The target was hydroxymethylglutaryl-CoA reductase from Chloroflexota, possibly just one domain of it.

Target sequence: MKIPGFILKRLYVKSSLRRVPGGFQFQLRNSLGSGYAKRVLPLKIDAFTVLPGKTSFEVDGKSTNFEDVDESTPFTLGMNKTTTIRCEYNDLSSGLHTIEMSFEVAGLGILSFNFSDFIE

Starting nanobody (VHH), numbered sequentially rather than by an antibody scheme: EVQLVESGGGLVQPGGSLRLSCAASGSTLIIEYMAWYRQAPGKGRELVAGINDEDHTVYADSVKGRFTISRDNAKNTLYLQMNSLRPEDTAVYYCAFLIDDRARDRETLYWGQGTLVTVSS

In silico complex, binder last:
């Protein structure tokens, strides 16, 4: 692994995990460096895998499903841009939850991190 | 190995107050999140209150306005001030610390042994 997970988890905007109609959302903000991912792996929530068609990201008003990410439609975290991850998953109890993100970055392979936060 | 020790539980009349404490053993801990959970006989463990390392707090609806969570970073200690106690607050209270182990690149959730709170006339 070339970038430690505890460094990558700084992408997560603390306290941004919250319920929304149809599921939940959280936010990422890139202060680490430029890059793009040609594939985003399914989210895991407390070790359960969420279907890629049920998860999307939004930046600058544009929304893209995880399953649609490829080399022509990459997942890109612009410097200091906020990206909202929305997940159609309603079975999330109040309390602490752990979310794992994994993505494939050209030149670096698969990078993974997890974070834990509270949802009301 | 991190160990959490709760204290401050006991028997109190309805309307009374208790203050719970939870101290973590060990030096130089990176504590991401601290919380109180409780478990009444025959029921599941439920969140009572939580606080993160930026002092953002959350509370269960059933305790809002009556309970206050706080922490002392220098002592790695978590507190719960419980006011206006009701019989339904009777439970074993557990503290939980989420601790970042950067050497192993993982977070581990540690639980205390529990302290009993009984609210009865």
């Amino acid at each position: 692994m070339k970038i430690p997970g505890f460094i990558l988890k700084r992408l997560y905007v603390k306290s941004s995990l919250r319920r929304v109609p149809g599921g939940f959302q959280f936010q990422l903000r890139n202060s680490l460096g430029s890059g793009y991912a040609k594939r985003v792996l399914p989210l895991k929530i407390d070790a359960f895998t969420v279907l890629p068609g049920k998860t999307s990201f939004e930046v600058d008003g544009k929304s893209t499903n995880f399953e649609d990410v490829d080399e022509s439609t990459p997942f890109t975290l612009g410097m200091n841009k906020t990206t909202t991850i929305r997940c159609e998953y309603n079975d999330l109890s109040s309390g602490l939850h752990t979310i794992e993100m994994s993505f494939e970055v050209a030149g670096l392979g698969i990078l993974s991190f997890n974070f834990s936060d509270f949802i009301e | 190995e991190v160990q959490l020790v709760e204290s401050g539980g006991g028997l109190v009349q309805p309307g009374g107050s208790l203050r719970l404490s939870c101290a973590a053993s060990g030096s130089t801990l990176i504590i991401e999140y601290m919380a109180w959970y409780r478990q009444a006989p025959g029921k599941g463990r439920e969140l009572v209150a939580g606080i993160n390392d930026e002092d953002h707090t959350v509370y269960a609806d059933s305790v809002k306005g009556r309970f206050t969570i706080s922490r002392d970073n220098a002592k790695n200690t978590l507190y719960l001030q419980m006011n206006s106690l009701r019989p339904e607050d009777t439970a074993v209270y557990y503290c939980a610390f989420l601790i970042d182990d950067r050497a192993r690149d993982r977070e581990t959730l540690y639980w205390g042994q529990g302290t009993l709170v009984t609210v009865s006339s």

All structures and binding changes described here came from a computational model's assessment of predicted interfaces, and none was measured.

## Variant 1: V58→Q

V58→Q left the nanobody a weaker predicted binder than the starting design. The mutation replaced a small, branched hydrophobic side chain in CDR2 with a longer polar one. Neither sequence could be placed on the target with confidence, so there were no dependable contacts to explain the drop. The starting design remained the incumbent.

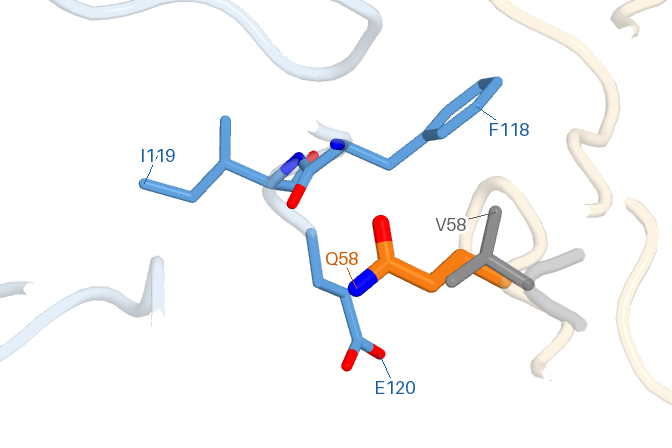
V58→Q near target F118, I119 and E120, with the old side chain in gray, the new one in orange and the target's residues in blue. In every panel, a dashed line is a polar contact in that particular model; the text goes by what most predictions agree on, which may be fewer bonds.

## Variant 2: D105→Y

The D105→Y variant was thought to be less able to bind the target. It exchanged a short, negatively charged side chain in CDR3 for a bulky aromatic ring. The binding geometry was uncertain both before and after, so the loss could not be traced to any particular interaction. D105 stayed.

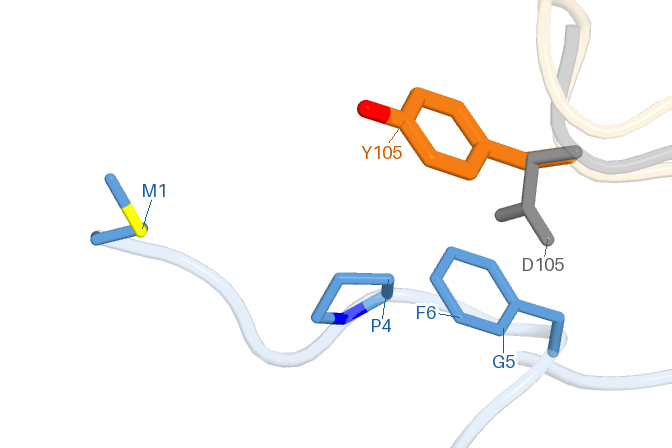
D105→Y with target M1, P4, G5 and F6.

## Variant 3: H56→R

Edited by H56→R, the nanobody was expected to bind more strongly. With histidine at this CDR2 position, the model had found no convincing way to dock it. With arginine it did, and R56 lay against S15 in a target loop. Arginine is longer and more flexible than histidine, and its polar tip suits an exposed serine, so the extra reach may have helped settle the complex. This variant became the incumbent.

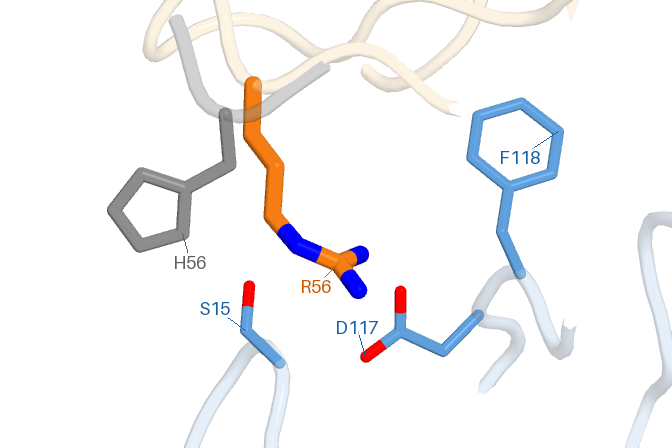
H56→R with target S15, D117 and F118.

## Variant 4: E107→V

With E107→V made, binding was predicted to be poorer than the incumbent's. E107, in CDR3, had formed a salt bridge with K9 on a target helix. Valine has neither the charge nor the length to do that, and the variant no longer had a reliable placement on the target. The charge pair was plausibly one of the things holding the complex in position, and E107 was kept.

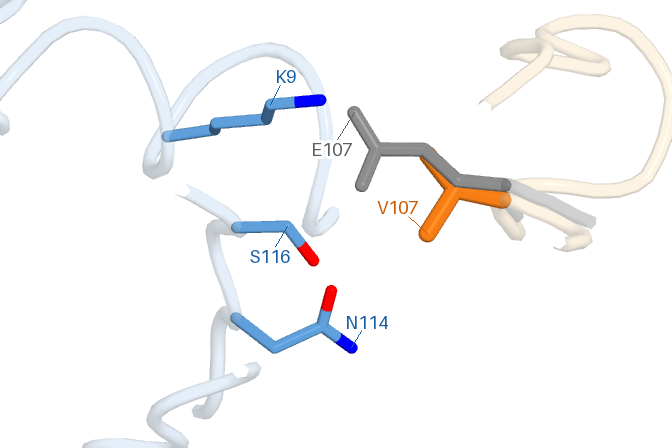
E107→V with target K9, N114 and S116.

## Variant 5: I51→F

With I51→F, predicted binding weakened. I51, in CDR2, had only grazed target F118, and with phenylalanine in its place the docking became uncertain. This position usually points into the core of a nanobody, so the larger ring may have disturbed the support under CDR2, although the contacts could not confirm that. The mutation was dropped.

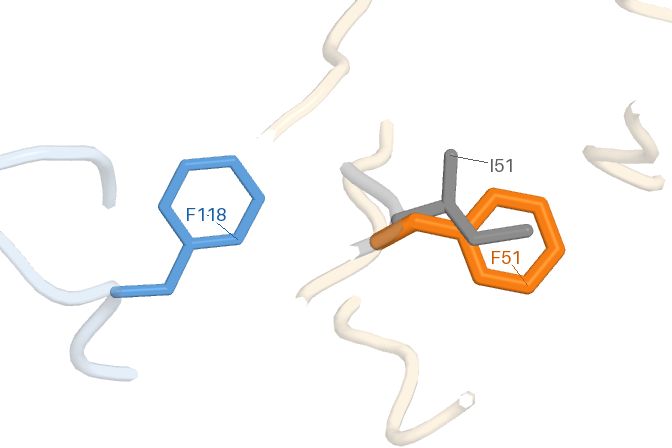
I51→F with target F118.

## Variant 6: Y33→H

Y33→H left the nanobody a far stronger binder in the prediction. Y33, in CDR1, had rested on the target's strand residues L96, S116, D117 and F118, hydrogen bonding to D117 and to the backbone of S116. H33 kept the packing against L96, D117 and F118, along with the backbone bond to S116. It gave up the packing on S116 and the hydrogen bond to D117.

A shorter list of contacts does not by itself explain such a large gain. One reading is that the smaller ring preserved the interactions that mattered while letting the two surfaces fit together more comfortably. The new incumbent carried H56→R/Y33→H.

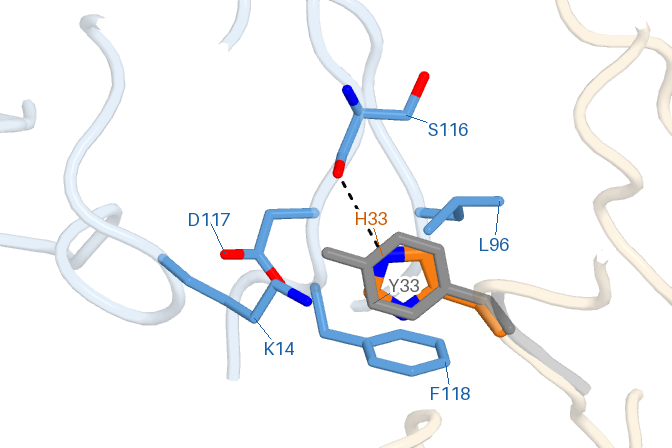
Y33→H with target K14, L96, S116, D117 and F118.

## Variant 7: D100→F

The D100→F variant was predicted to be less able to bind. D100, in CDR3, had made only a glancing contact with target K9, and F100 found no consistent partner. The effects also ran along the loop, where binder R102 lost its packing on target F6 and binder D105 lost its packing on target G5. That suggested the aspartate helped maintain a CDR3 shape that the bulky ring upset. The incumbent was unchanged.

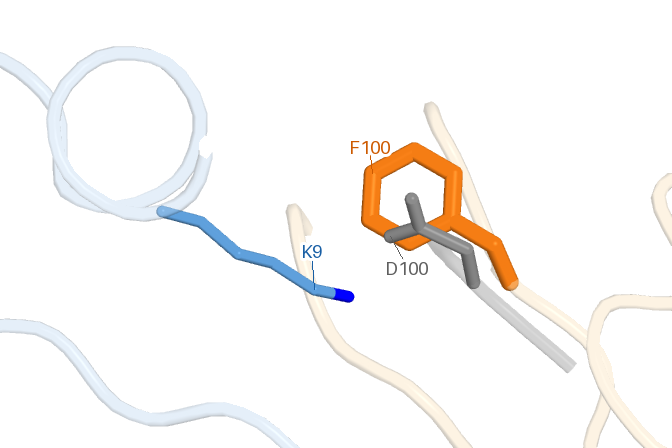
D100→F with target K9.

## Variant 8: R102→Y

Once edited by R102→Y, the nanobody was modelled as binding more strongly. Both the old and the new CDR3 side chain packed against F6 on the target helix. Tyrosine offers a flat, fairly rigid aromatic surface to that phenylalanine, and it also removes a positive charge from a loop facing the helix that carries K9. Either could have contributed. The gain came even though binder D105 stopped packing on target G5, and the incumbent became H56→R/Y33→H/R102→Y.

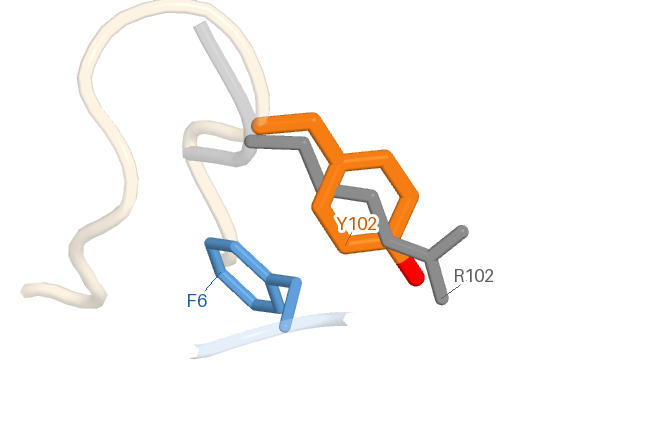
R102→Y with target F6.

## Variant 9: G50→E

When G50→E was made, binding looked likely to be far poorer. G50, at the start of CDR2, had been in marginal contact with target F118. After the mutation, the model could not settle on a bound arrangement. Glycine has no side chain, so its value here was probably the room it left for the target's ring. Glutamate would have put both bulk and a hard-to-bury charge beside that hydrophobic surface. G50 was retained.

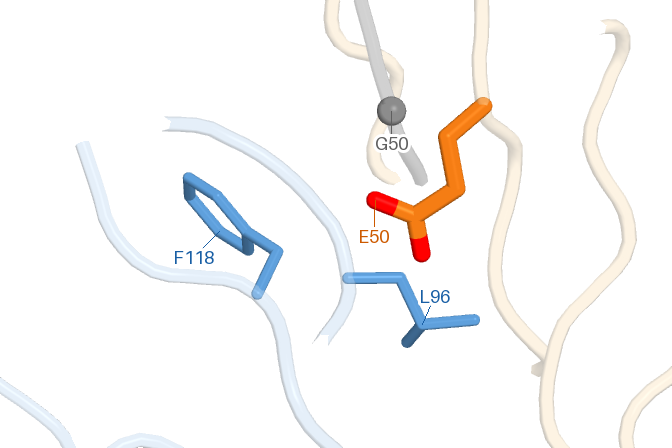
G50→E with target L96 and F118.

## Variant 10: D100→F

With D100→F, now on the incumbent containing Y102, computed binding weakened. In this background D100 packed against target F6, and F100 did too, but binder D105 lost its packing on target P4. Bringing another aromatic ring up to F6 was therefore not enough. In both backgrounds, phenylalanine at 100 cost D105 a contact, which supported the idea that it distorted the loop. D100 stayed.

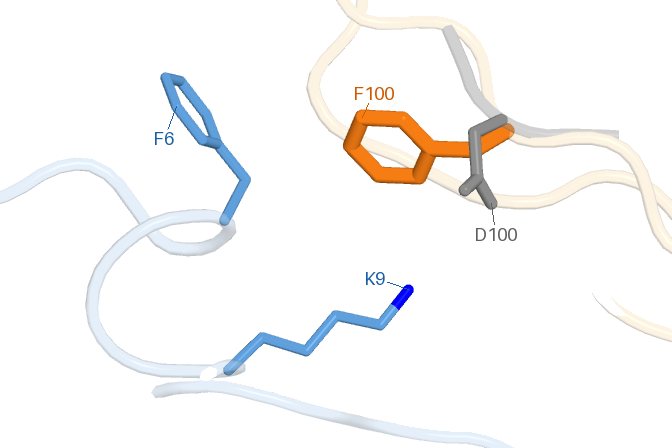
D100→F with target F6 and K9.

## Variant 11: E107→V

E107→V, applied to the current incumbent, left it a weaker predicted binder. This time the complex remained well enough defined to show what changed. The salt bridge to target K9 gave way to a faint touch from valine, and binder D105 no longer packed on target P4. Together with variant 4, this pointed to a need for an acidic partner for K9, which may also have steadied the neighboring stretch of CDR3. The glutamate was kept.

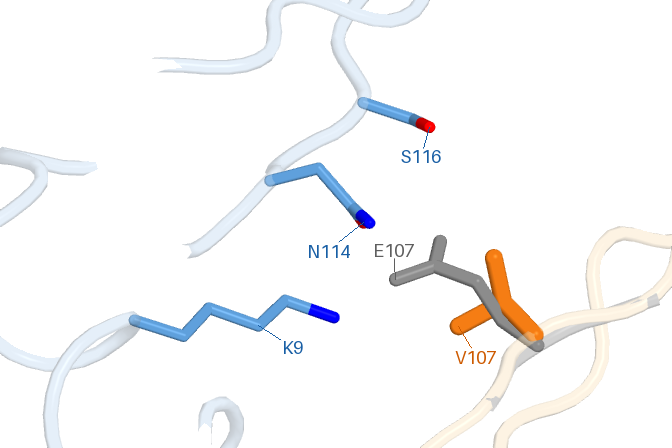
E107→V with target K9, N114 and S116.

## Variant 12: M34→Q

The M34→Q variant was thought to be about as able to bind as the incumbent. Methionine and glutamine at this CDR1 position each only brushed target F118. The side chain here normally faces the nanobody's interior, which would explain why a similarly sized replacement made little difference at the interface. It said little about how well the fold would tolerate a buried polar group. With no clear gain, M34 remained.

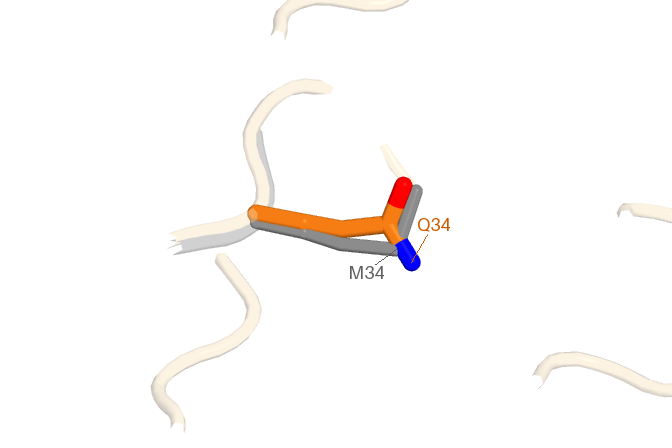
M34→Q, with no target residue close enough to be drawn.

## Variant 13: D105→Q

Edited by D105→Q, the nanobody was expected to bind far less strongly. D105 had packed against target P4 and F6 and hydrogen bonded to the backbone of G5 and F6. Q105 lost those bonds and was left skimming P4 and F6. A new hydrogen bond from binder N52 to target S15 did not make up for it.

G5 and F6 sit at the beginning of a helix, where backbone NH groups lack their usual partners and a negative charge is favorable. The short carboxylate of aspartate is well suited to capping such a site, while glutamine is longer and neutral. That reading would also fit the poorer result with tyrosine in variant 2. D105 was retained.

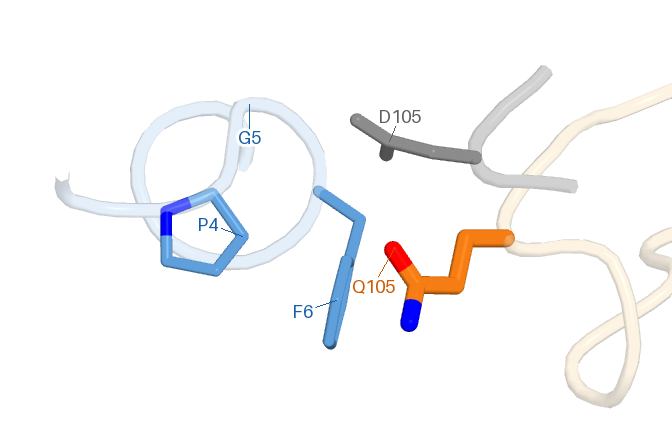
D105→Q with target P4, G5 and F6.

## Variant 14: R106→M

If R106→M was made, predicted binding was comparable to the incumbent's. R106 had been just within reach of target F6, and M106 had no persistent contact with the target. Although it lay between D105 and E107, both sensitive to mutation, this CDR3 position appeared to contribute little, and removing its positive charge had no clear effect. The incumbent stood.

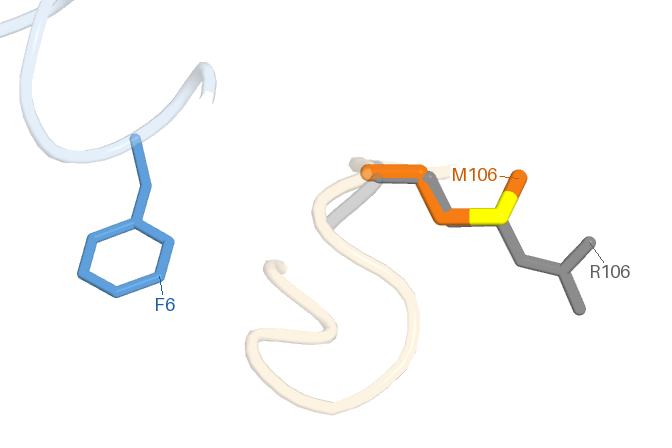
R106→M with target F6.

## Variant 15: A35→I

With A35→I, modelled binding weakened. Alanine at the end of CDR1 already packed against target F118. Isoleucine kept that contact, but over in CDR3, binder D105 lost its packing on target P4. The larger, branched side chain may have overfilled the space around F118 and shifted the target enough to loosen a contact some distance away. A35 was kept.

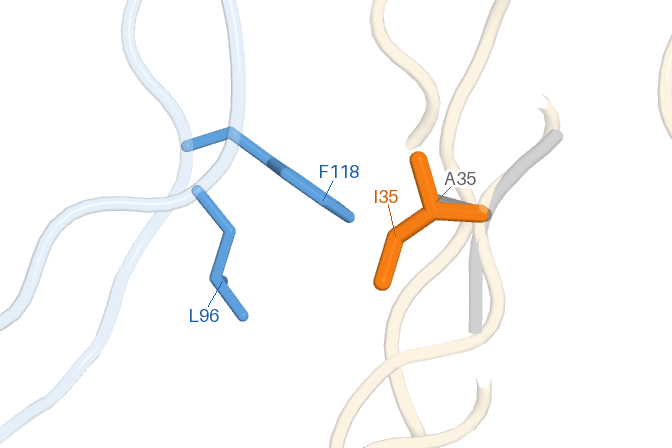
A35→I with target L96 and F118.

## Variant 16: D101→N

D101→N left the nanobody a weaker binder by prediction. The mutation removed a CDR3 charge while barely altering side-chain shape. D101 had only a fleeting contact with target F6, and N101 had no regular contact at all. The larger changes were in its binder neighbors: Y102 came off target F6, and D105 traded its packing on target P4 for packing on G5. The aspartate seemed to matter mainly for arranging the loop, and it stayed.

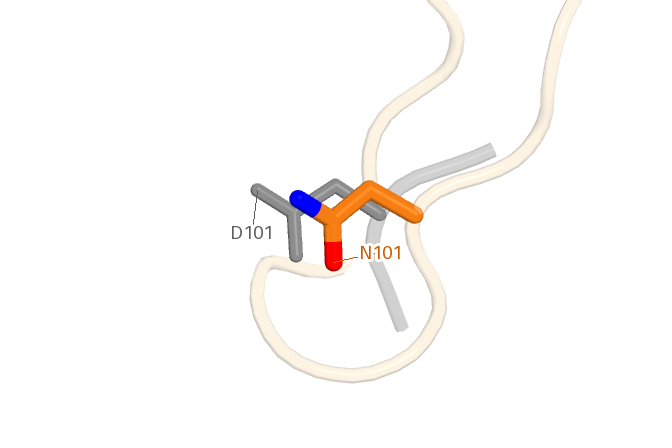
D101→N, with no target residue near enough to be drawn.

## Variant 17: R56→Y

The R56→Y variant was predicted to be less able to bind the target. In the incumbent, R56 both packed against target S15 and hydrogen bonded to it, whereas Y56 made only slight contact. Histidine and tyrosine had now both done worse than arginine at this CDR2 position. A long, flexible hydrogen-bond donor apparently reached the serine better than a rigid ring could, and R56 was kept.

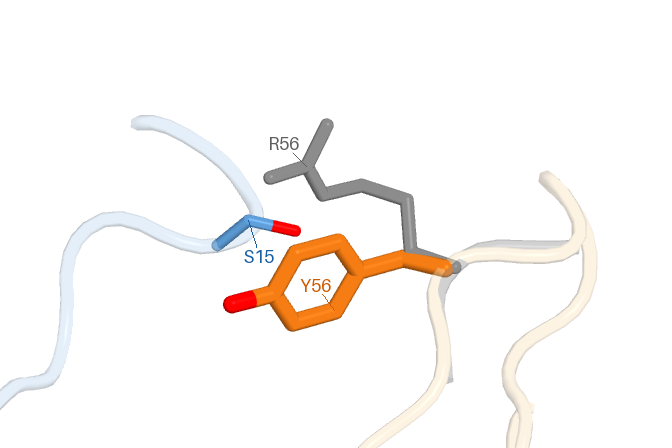
R56→Y with target S15.

## The best design and what the target favored

The best design carried Y33→H/H56→R/R102→Y. It was predicted to bind far better than the starting nanobody, although the model was only moderately confident of its interface.

Final sequence: EVQLVESGGGLVQPGGSLRLSCAASGSTLIIEHMAWYRQAPGKGRELVAGINDEDRTVYADSVKGRFTISRDNAKNTLYLQMNSLRPEDTAVYYCAFLIDDYARDRETLYWGQGTLVTVSS

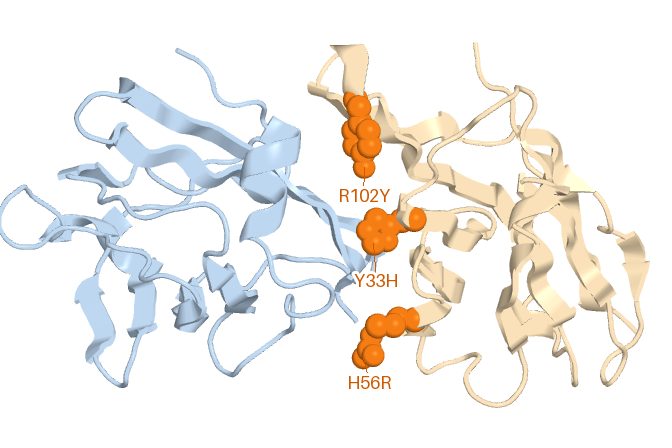
The whole final complex, with the target in pale blue, the binder in pale orange and the side chains that differ from the start as orange spheres.

On the target's strands, the predictions favored a close but uncrowded fit around L96 and F118. Binder H33 packed against both and hydrogen bonded to the backbone of target S116, while small residues at binder positions 35 and 50 appeared to leave room for F118. Binder V58 lay against target F118 and E120. Binder L98 packed on target L96, framework Y37 bonded to the L96 backbone, and framework L47 rested on target S94 and G95, although these binder residues were never varied.

At the target helix, the predictions favored aspartate at binder position 105 for the backbone of G5 and F6, tyrosine at 102 against F6, and glutamate at 107 for K9. Aspartates at 100 and 101 were also preferred, probably for shaping CDR3. Binder E32 formed another salt bridge with K9. In the target's nearby loop, K14 paired with binder D53 and E54, and S15 was best served by arginine at 56. The salt bridges from 32, 53 and 54 were not tested by mutation.

The predictions argued against adding bulk at binder positions 35, 50 and 51, putting a ring at 56, or replacing the CDR3 acids at 100, 101, 105 and 107. Positions 34 and 106 tolerated the substitutions tried. Overall, the modelled target favored compact side chains around F118, an aromatic partner for F6 at position 102, and acidic groups placed to meet its lysines and the exposed start of its helix.